The target is RNA polymerase subunit sigma-24 from Bacteria, and the sequence shown may be only one domain of it.

Target sequence: MRPSPDQDARYLEATVAHGRALQRLASATEANPERRRDLLQDMHVALWRSFASFDGRCSVRTWVYRVAHNVAASHVDREQRTRAPFVPLEDIEHLPSAQNLSAEVEESEALSRLNAIIRRLGPPDRQIITLYLEGLDAASIAEITGLSAGAVATRVSRLKTHLARLFQETANV

Starting binder, a 67-residue miniprotein: SKHMSPKRRRKLEKVLRTIKKLKKQKGEYLDLIQSGKADEETVRKFDVTSDEIYVNTVLADVLSPPN

Here is the predicted structure of the unmutated complex.
Amino acid sequence: MRPSPDQDARYLEATVAHGRALQRLASATEANPERRRDLLQDMHVALWRSFASFDGRCSVRTWVYRVAHNVAASHVDREQRTRAPFVPLEDIEHLPSAQNLSAEVEESEALSRLNAIIRRLGPPDRQIITLYLEGLDAASIAEITGLSAGAVATRVSRLKTHLARLFQETANV
Amino acid sequence: SKHMSPKRRRKLEKVLRTIKKLKKQKGEYLDLIQSGKADEETVRKFDVTSDEIYVNTVLADVLSPPN
């Protein structure tokens, strides 16, 4: 095993580059502000610890997202008994947060309602949609999730179709 | 849909250009931060730019045809 002599430096560089993405992931994972703050802290602790064993076989970006998404998944698993049941992707337009959602809704409200919808998705769709919205391509999402590029591409296509339905007329033109 | 209205297409093209511009700006801010030359305002601009890319990426998806 090759230890990272610059664990703190690696962590600081990663949080500079990706810290806002971690905050967005925490918001898409946890609705309660206090628990969201705790989740974000858990992500940072896990990320810092992980750089003790980072071997450079993937990019720092891939590593950061992999670690953070694993923490988010564990968080959701711990809450399963008290969390609302997952909704299949094909049913998301029936959620209260999806009612009358359109491109005309104010951007901040649209993002808040999108996060509420994302929080109702199960694996792997919640992970895929959050990475997709961060602008990652299918190959990068596949590397992070451990899914094949083909499976990711298929899931992304389905997610885009259902996202278009949420935003009604702008999606169908 | 096989067709996108000319207005919707023009808006999508503008959003995509905005994303490209923002990604370039984000990279420049990141380079400054990583070289130790950034002040607090540069860090704030980097953070704002990161959020703006996210918002515009959502908008681009909404405007894009599903197929």
């Amino acid at each position: 095993m090759r230890p990272s002599p610059d664990q703190d430096a690696r962590y600081l560089e990663a949080t500079v580059a990706h810290g806002r993405a971690l905050q967005r992931l925490a918001s898409a994972t946890e609705a309660n502000p206090e628990r969201r703050r705790d989740l974000l802290q858990d992500m940072h602790v896990a990320l810092w610890r992980s750089f003790a064993s980072f071997d450079g076989r993937c990019s720092v970006r891939t590593w950061v997202y992999r670690v953070a998404h694993n923490v988010a998944a564990s968080h959701v698993d711990r809450e399963q008994r008290t969390r609302a049941p997952f909704v299949p992707l094909e049913d998301i337009e029936h959620l209260p947060s999806a009612q009358n959602l359109s491109a005309e809704v104010e951007e901040s409200e649209a993002l808040s309602r999108l996060n509420a919808i994302i929080r109702r998705l199960g694996p792997p769709d919640r992970q895929i949609i959050t990475l997709y919205l961060e602008g990652l391509d299918a190959a990068s999402i596949a590397e992070i999730t451990g899914l094949s590029a083909g499976a990711v591409a298929t899931r992304v296509s389905r997610l885009k179709t259902h996202l278009a339905r949420l935003f009604q007329e702008t999606a169908n033109v | 849909s096989k067709h996108m209205s000319p207005k919707r297409r023009r808006k999508l093209e503008k959003v995509l250009r905005t994303i490209k511009k923002l990604k370039k700006q984000k990279g420049e801010y990141l380079d400054l931060i990583q070289s130790g030359k950034a002040d607090e305002e540069t860090v704030r601009k980097f953070d704002v730019t990161s959020d703006e890319i996210y918002v515009n990426t959502v908008l681009a998806d909404v405007l894009s045809p599903p197929n």

Every structure and every binding effect described here is computed, not measured, and any of them could be mistaken.

The first design carries two substitutions, S50V and V55I, and its predicted binding is weaker than that of the incumbent, the best design so far, which here is the starting sequence. Both positions lie on the binder's second helix. In the incumbent, S50 rests against the target's R20 and hydrogen-bonds to its R24, while V55 touches the target's E107. Valine cannot make a side-chain hydrogen bond, which may explain part of the loss, but the variant settles into no reliable placement and the two changes cannot be separated. The incumbent stays.

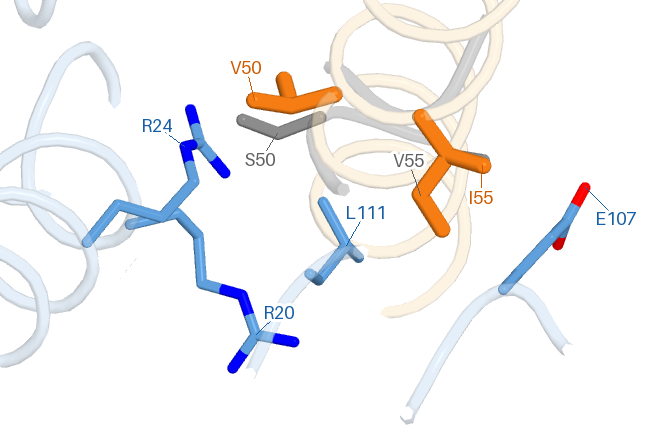
S50V and V55I, with the old side chains in gray, the new ones in orange and the target's R20, R24, E107 and L111 in blue. These views use one predicted model apiece and draw its polar contacts as dashes; only those that persist from model to model count as bonds in the text.

The next design makes one substitution, D47L, and the calculation disfavors it strongly. D47, on the binder's second helix, sits against the target's R20 in the incumbent. An acid suits an arginine by charge, and leucine gives that up, which is a likely reason for the drop. The model of the variant is too uncertain to show where L47 would go. The incumbent is kept.

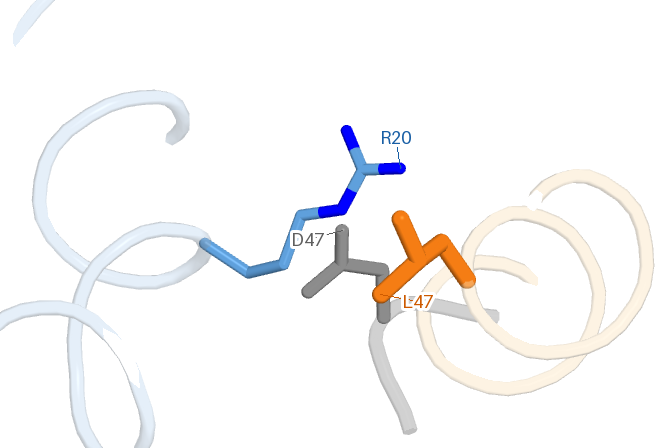
D47L beside the target's R20.

M4F and D51E come together in the following design, which is predicted to impair binding. M4 is in the binder's N-terminal loop and has no lasting contact with the target. D51, on the second helix, forms salt bridges with the target's R20 and R24. Glutamate keeps the negative charge but is longer, so the fit may suffer even though the charge survives. This remains a guess, because M4F changed too and the new contacts are not dependable. The incumbent holds its place.

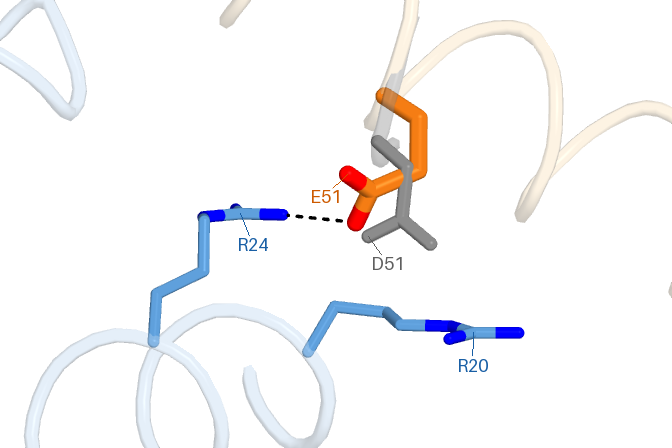
D51E near the target's R20 and R24.

D47L returns, now paired with T42I, and the pair is computed to be very unfavorable. T42 is on the second helix and makes no steady contact with the target, whereas D47 again gives up its place against the target's R20. The result matches that of D47L alone, so T42I brings no visible rescue, and the loss of a charge suited to arginine remains the simplest inference. No trustworthy placement emerges, and the incumbent is unchanged.

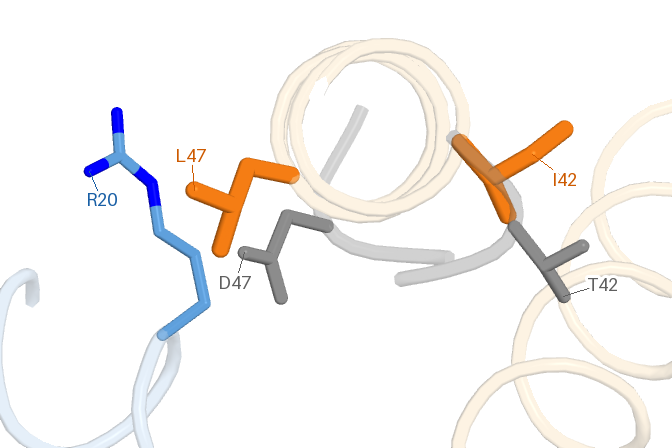
T42I and D47L, with the target's R20.

R8I is a single substitution on the binder's first helix, and it leaves predicted binding about where it was. In the incumbent, the R8 side chain hydrogen-bonds to the backbone of the target's A171 and lies against that residue. I8 makes no steady contact at all. Losing both interactions at almost no computed cost suggests that this one contributes little. With no gain to carry forward, the incumbent remains.

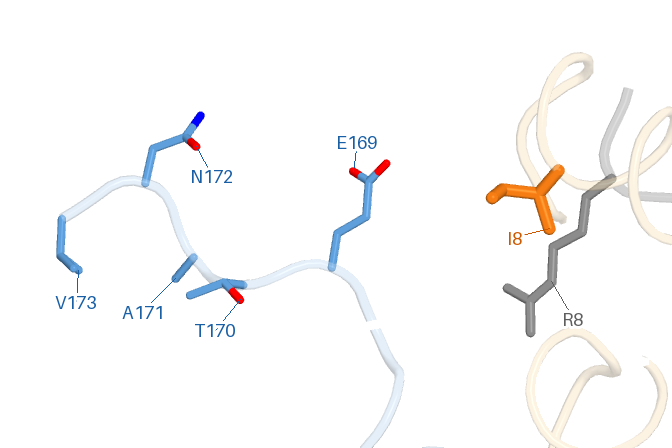
R8I near the target's E169, T170, A171, N172 and V173.

Two aromatic substitutions, L30F on the first helix and F46W on the second, make up the next design, and its predicted binding is weaker. Both original side chains only graze the target's V16 and A17. F30 loses even that, while W46 gains a hydrogen bond to the backbone of V16, and the binder's R8 picks up a salt bridge with the target's E169. These gains do not account for the poorer result, and the contacts offer no clear reason for it. The incumbent stays.

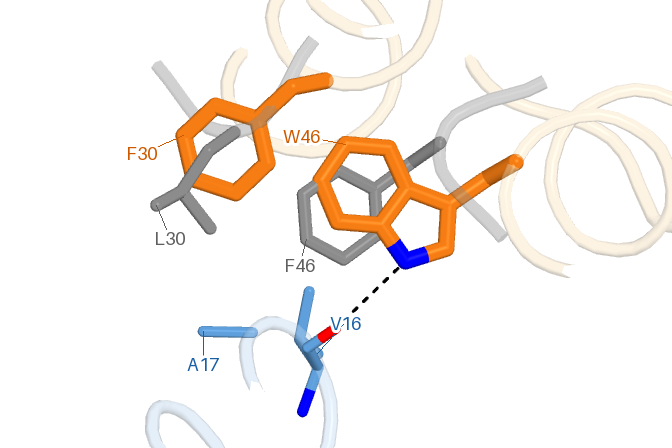
L30F and F46W around the target's V16 and A17.

S1A, S50Y and Y54H are combined in a design that the calculation disfavors. S1, in the N-terminal loop, has no steady contact. S50 touches the target's R20 and hydrogen-bonds to R24, and Y54, also on the second helix, lies across the target's R24, L111, L133 and E134. Histidine is smaller than tyrosine and may cover that patch less well, while tyrosine at position 50 is far bulkier than serine. Neither effect is isolated, and the variant's placement is unsure. The incumbent is retained.

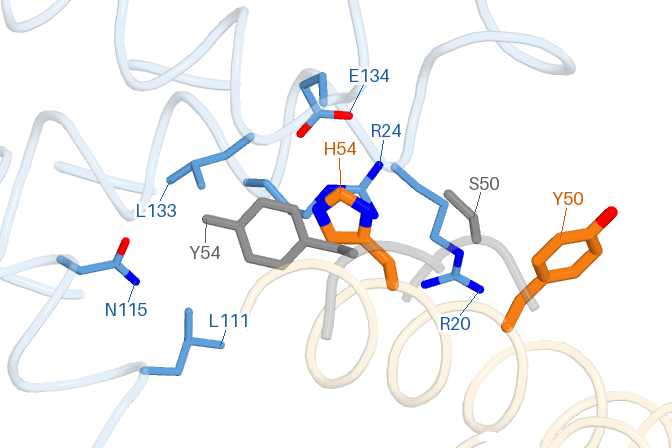
S50Y and Y54H among the target's R20, R24, L111, N115, L133 and E134.

K26M and D51S arrive together, and predicted binding is much weaker. K26, on the first helix, has no lasting contact with the target, but D51 supplies the salt bridges to the target's R20 and R24. Serine is uncharged and cannot form them, a probable cause of the fall, though K26M has not been tested apart from it. The variant gives no dependable contacts of its own. The incumbent carries on.

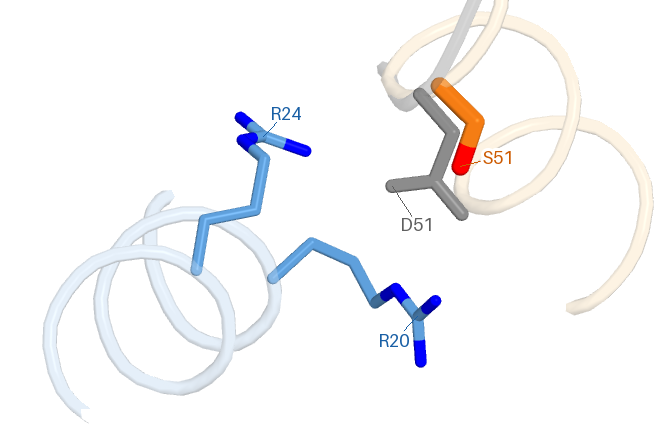
D51S, laid onto the earlier design's pose, with the target's R20 and R24.

The next design joins F46M, D51N and D61Y, all on the second helix, and is computed to be highly unfavorable. F46 grazes the target's V16 and A17, D51 bridges to R20 and R24, and D61 hydrogen-bonds to the target's Y132 and rests on it. Asparagine resembles aspartate in size but lacks its charge, so the lost salt bridges may matter here. With three changes and no firm placement, neither F46M nor D61Y can be judged. The incumbent stands.

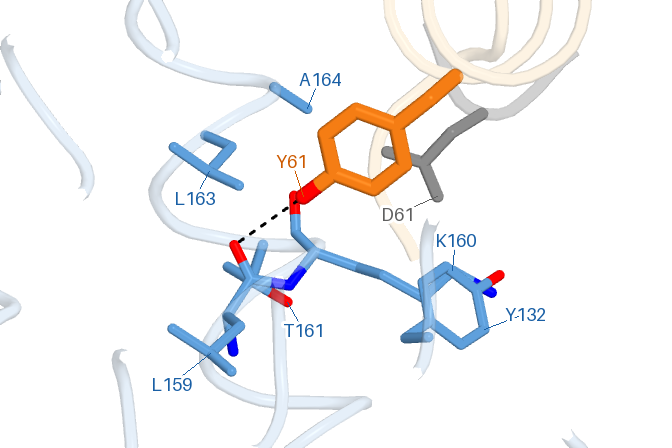
D61Y near the target's Y132, L159, K160, T161, L163 and A164.

S1W, R8A and F46Y together leave predicted binding essentially level. W1 finds no steady contact, and A8 loses the hydrogen bond and packing that R8 had at the target's A171. Y46 gains a hydrogen bond to the backbone of the target's V16 and lies against that residue, and the binder's L59 now touches the target's A103. Gains and losses may offset one another, but the set does not show which matters. The incumbent is not replaced.

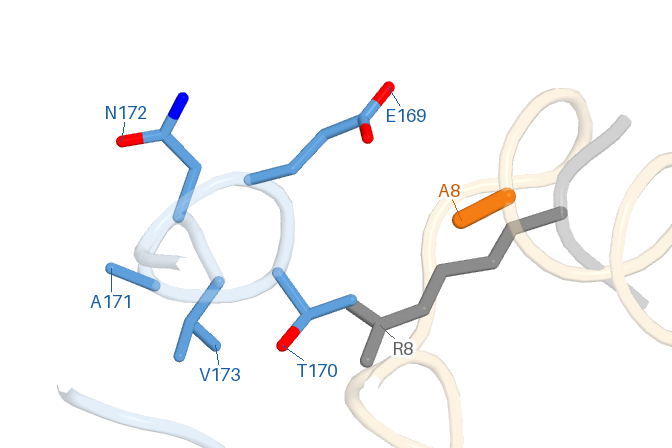
R8A near the target's E169, T170, A171, N172 and V173.

D47L appears once more, this time with V48I and V62I, and the trio is favored by the calculation. The binder shifts on the target. L47 now packs against the target's R20, A103 and V105, I48 just reaches V105, and I62 covers A164 as well as the F167 that V62 already touched. Elsewhere, V43 meets the target's L101, D51 touches L111, and the backbone of S50 hydrogen-bonds to R24. More nonpolar contact is a reasonable explanation. D47L fared badly without these partners, so its value seems to depend on context, and no single change earns the credit. This design becomes the incumbent.

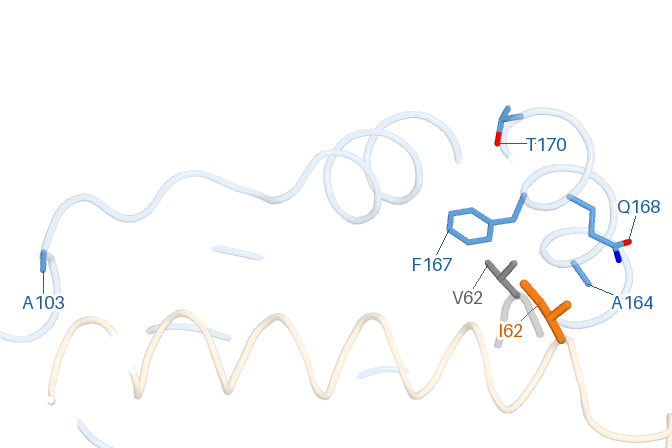
V62I beside the target's A103, A164, F167, Q168 and T170.

V43S is made alone on the new incumbent, and predicted binding is much weaker. V43, on the second helix, packs against the target's L101. Serine is smaller and polar, a poor match for a leucine, and because nothing else changes, the loss belongs to this position. The variant's own contacts cannot be read with confidence. The incumbent keeps V43.

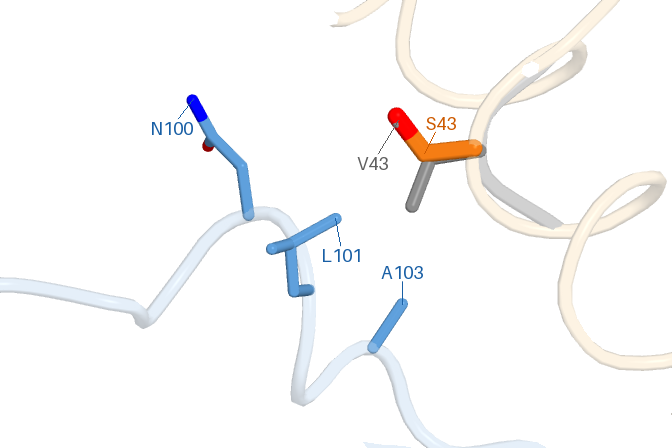
V43S, laid onto the earlier design's pose, near the target's N100, L101 and A103.

E40Y and V58F, both on the second helix, enter together and are predicted to improve binding. E40 had no steady contact, whereas Y40 packs on the target's L101 and hydrogen-bonds to E104. V58 lay on the target's L114 and L133, and F58 keeps both while extending to L163 and F167. L47 also gains L101 and T57 gains L133, though I62 lets go of F167. Larger aromatic side chains covering more nonpolar surface may explain the gain, which the two share. Both are carried forward in the new incumbent.

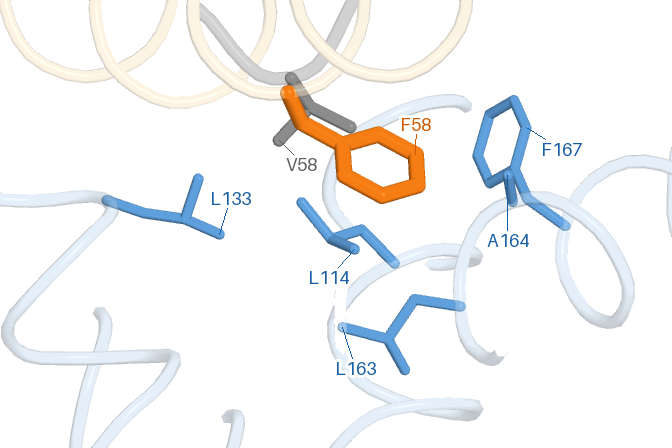
V58F among the target's L114, L133, L163, A164 and F167.

D61F is a lone substitution near the end of the second helix, and the calculation favors it. D61 hydrogen-bonds to the target's Y132 and touches Y132 and K160. F61 gives up the hydrogen bond but packs on I129, Y132, V156, L159 and K160. An aromatic ring probably suits this largely nonpolar group better than a charged acid does. V55, L59 and I62 also gain contacts, at A110, F167 and L163, while S50 loses its touch on R20 and its backbone hydrogen bond to R24. F61 joins the incumbent.

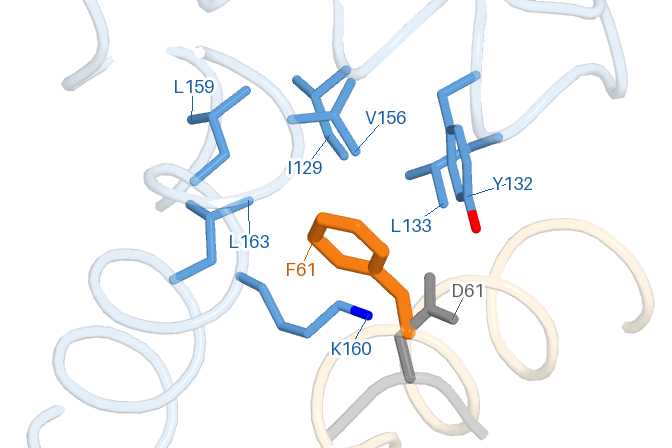
D61F among the target's I129, Y132, L133, V156, L159, K160 and L163.

F58S and I62L are tried together, with predicted binding nearly unchanged. S58 still touches the target's L114 and L133 but loses L163 and F167. L62 holds the same three residues as I62: L163, A164 and F167. The binder's L30 gains A17, the backbone of F61 hydrogen-bonds to K160, and L59 loses F167. These small gains may make up for the smaller side chain at 58, though the pair cannot be split. The incumbent stays as it was.

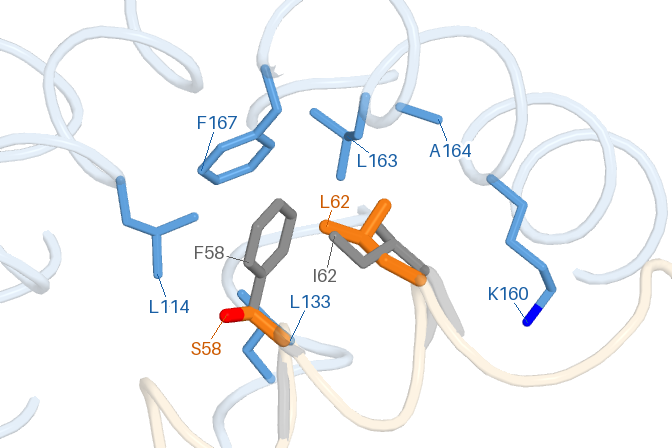
F58S and I62L near the target's L114, L133, K160, L163, A164 and F167.

Y54D stands alone, and it is computed to be severely unfavorable. In the incumbent, Y54 covers the target's R24, L111, L114, L133 and E134. Aspartate is small and charged, so it probably cannot replace the ring against three leucines, and its charge matches that of E134. The variant has no reliable placement, but the loss can be assigned to this one position. Y54 remains in the incumbent.

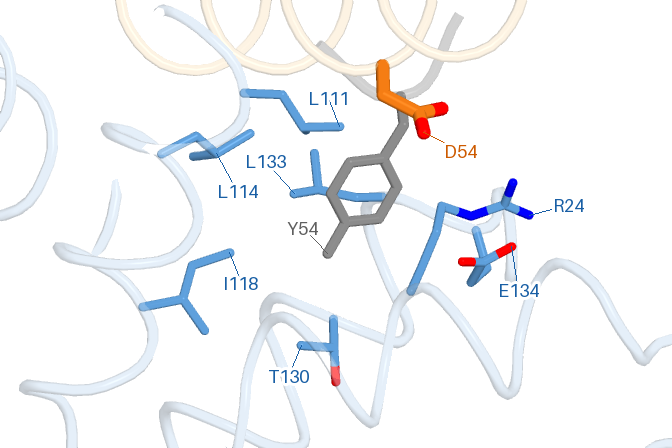
Y54D near the target's R24, L111, L114, I118, T130, L133 and E134.

S50N and P66L make a design whose predicted binding is about equal to the incumbent's. N50 keeps the side-chain hydrogen bond to the target's R24, adds one from its backbone, and rests on R20. L66, in the C-terminal loop, packs on K160, which P66 only brushed. Asparagine is polar like serine, which may be why it is tolerated, yet the added contacts bring no computed advantage. The incumbent is left alone.

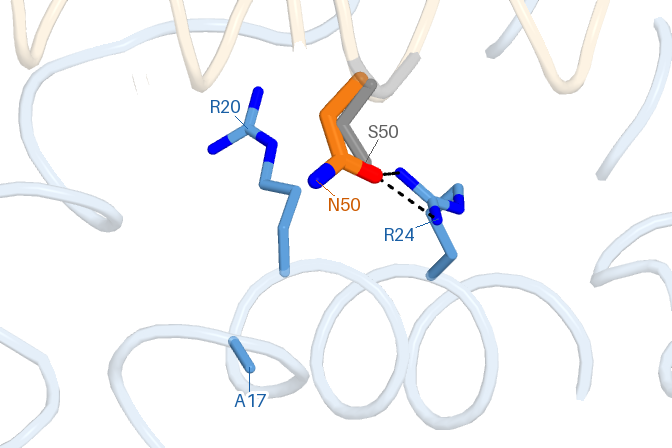
S50N near the target's A17, R20 and R24.

L47G, L59I and N67H are combined, and the calculation finds little difference. G47 keeps only a faint touch on the target's R20, losing L101, S102 and V105. I59 no longer reaches F167, and H67 grazes S157 just as N67 did. Y40 also leaves L101, while I33 gains V16. So much lost contact might be expected to cost more, and the contacts do not explain why it does not. The incumbent is not displaced.

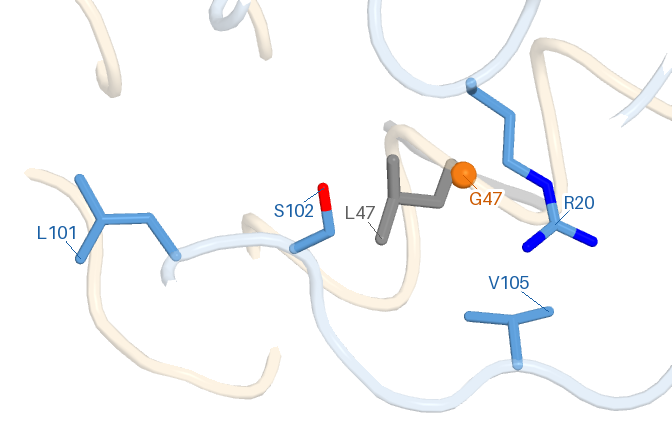
L47G near the target's R20, L101, S102 and V105.

The best design overall is therefore the one completed by D61F. It carries E40Y, D47L, V48I, V58F, D61F and V62I, and its predicted binding is far stronger than that of the starting sequence.

Best design: SKHMSPKRRRKLEKVLRTIKKLKKQKGEYLDLIQSGKADYETVRKFLITSDEIYVNTFLAFILSPPN

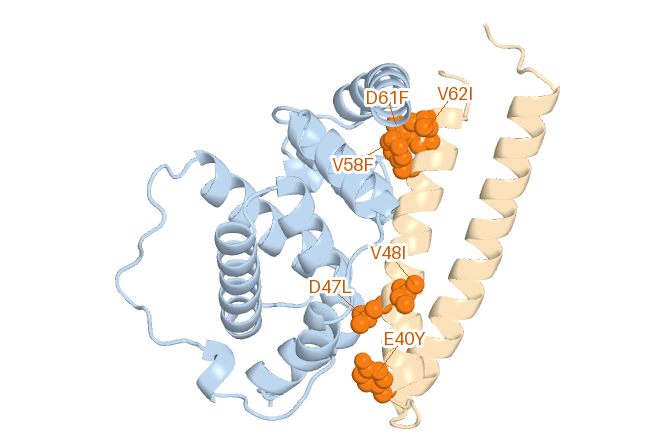
The whole complex, with the target in pale blue, the binder in pale orange and the side chains that differ from the start as orange spheres.

What this target wants, as far as the predictions go, is a second binder helix with a mostly nonpolar face and a few well-placed polar groups. The firmest lessons come from single substitutions. Position 43 favors a small nonpolar side chain against the target's L101, and serine is a poor substitute. Position 54 favors tyrosine over the target's R24, L111, L114, L133 and E134, and aspartate should be avoided. Position 61 favors phenylalanine, which spreads over I129, Y132, V156, L159 and K160.

Position 51 appears to need aspartate, facing the target's R20 and R24. Glutamate, serine and asparagine all came with weaker predictions, though always beside other changes. Position 50 seems to accept small polar side chains, since asparagine was tolerated in a pair, while valine and tyrosine appeared only in weaker combinations.

Other positions call for more caution. Leucine at 47 was unfavorable in the starting sequence but part of a favorable trio, and glycine there later cost little in company, so its worth depends on its surroundings. Tyrosine at 40 and phenylalanine at 58 improved the prediction as a pair, yet serine at 58, paired with I62L, held level. At 62, isoleucine and leucine both keep the contacts with L163, A164 and F167. R8 looks dispensable. The predictions favor protecting V43, D51 and Y54 first, then adding nonpolar coverage, and testing paired changes one at a time before trusting either.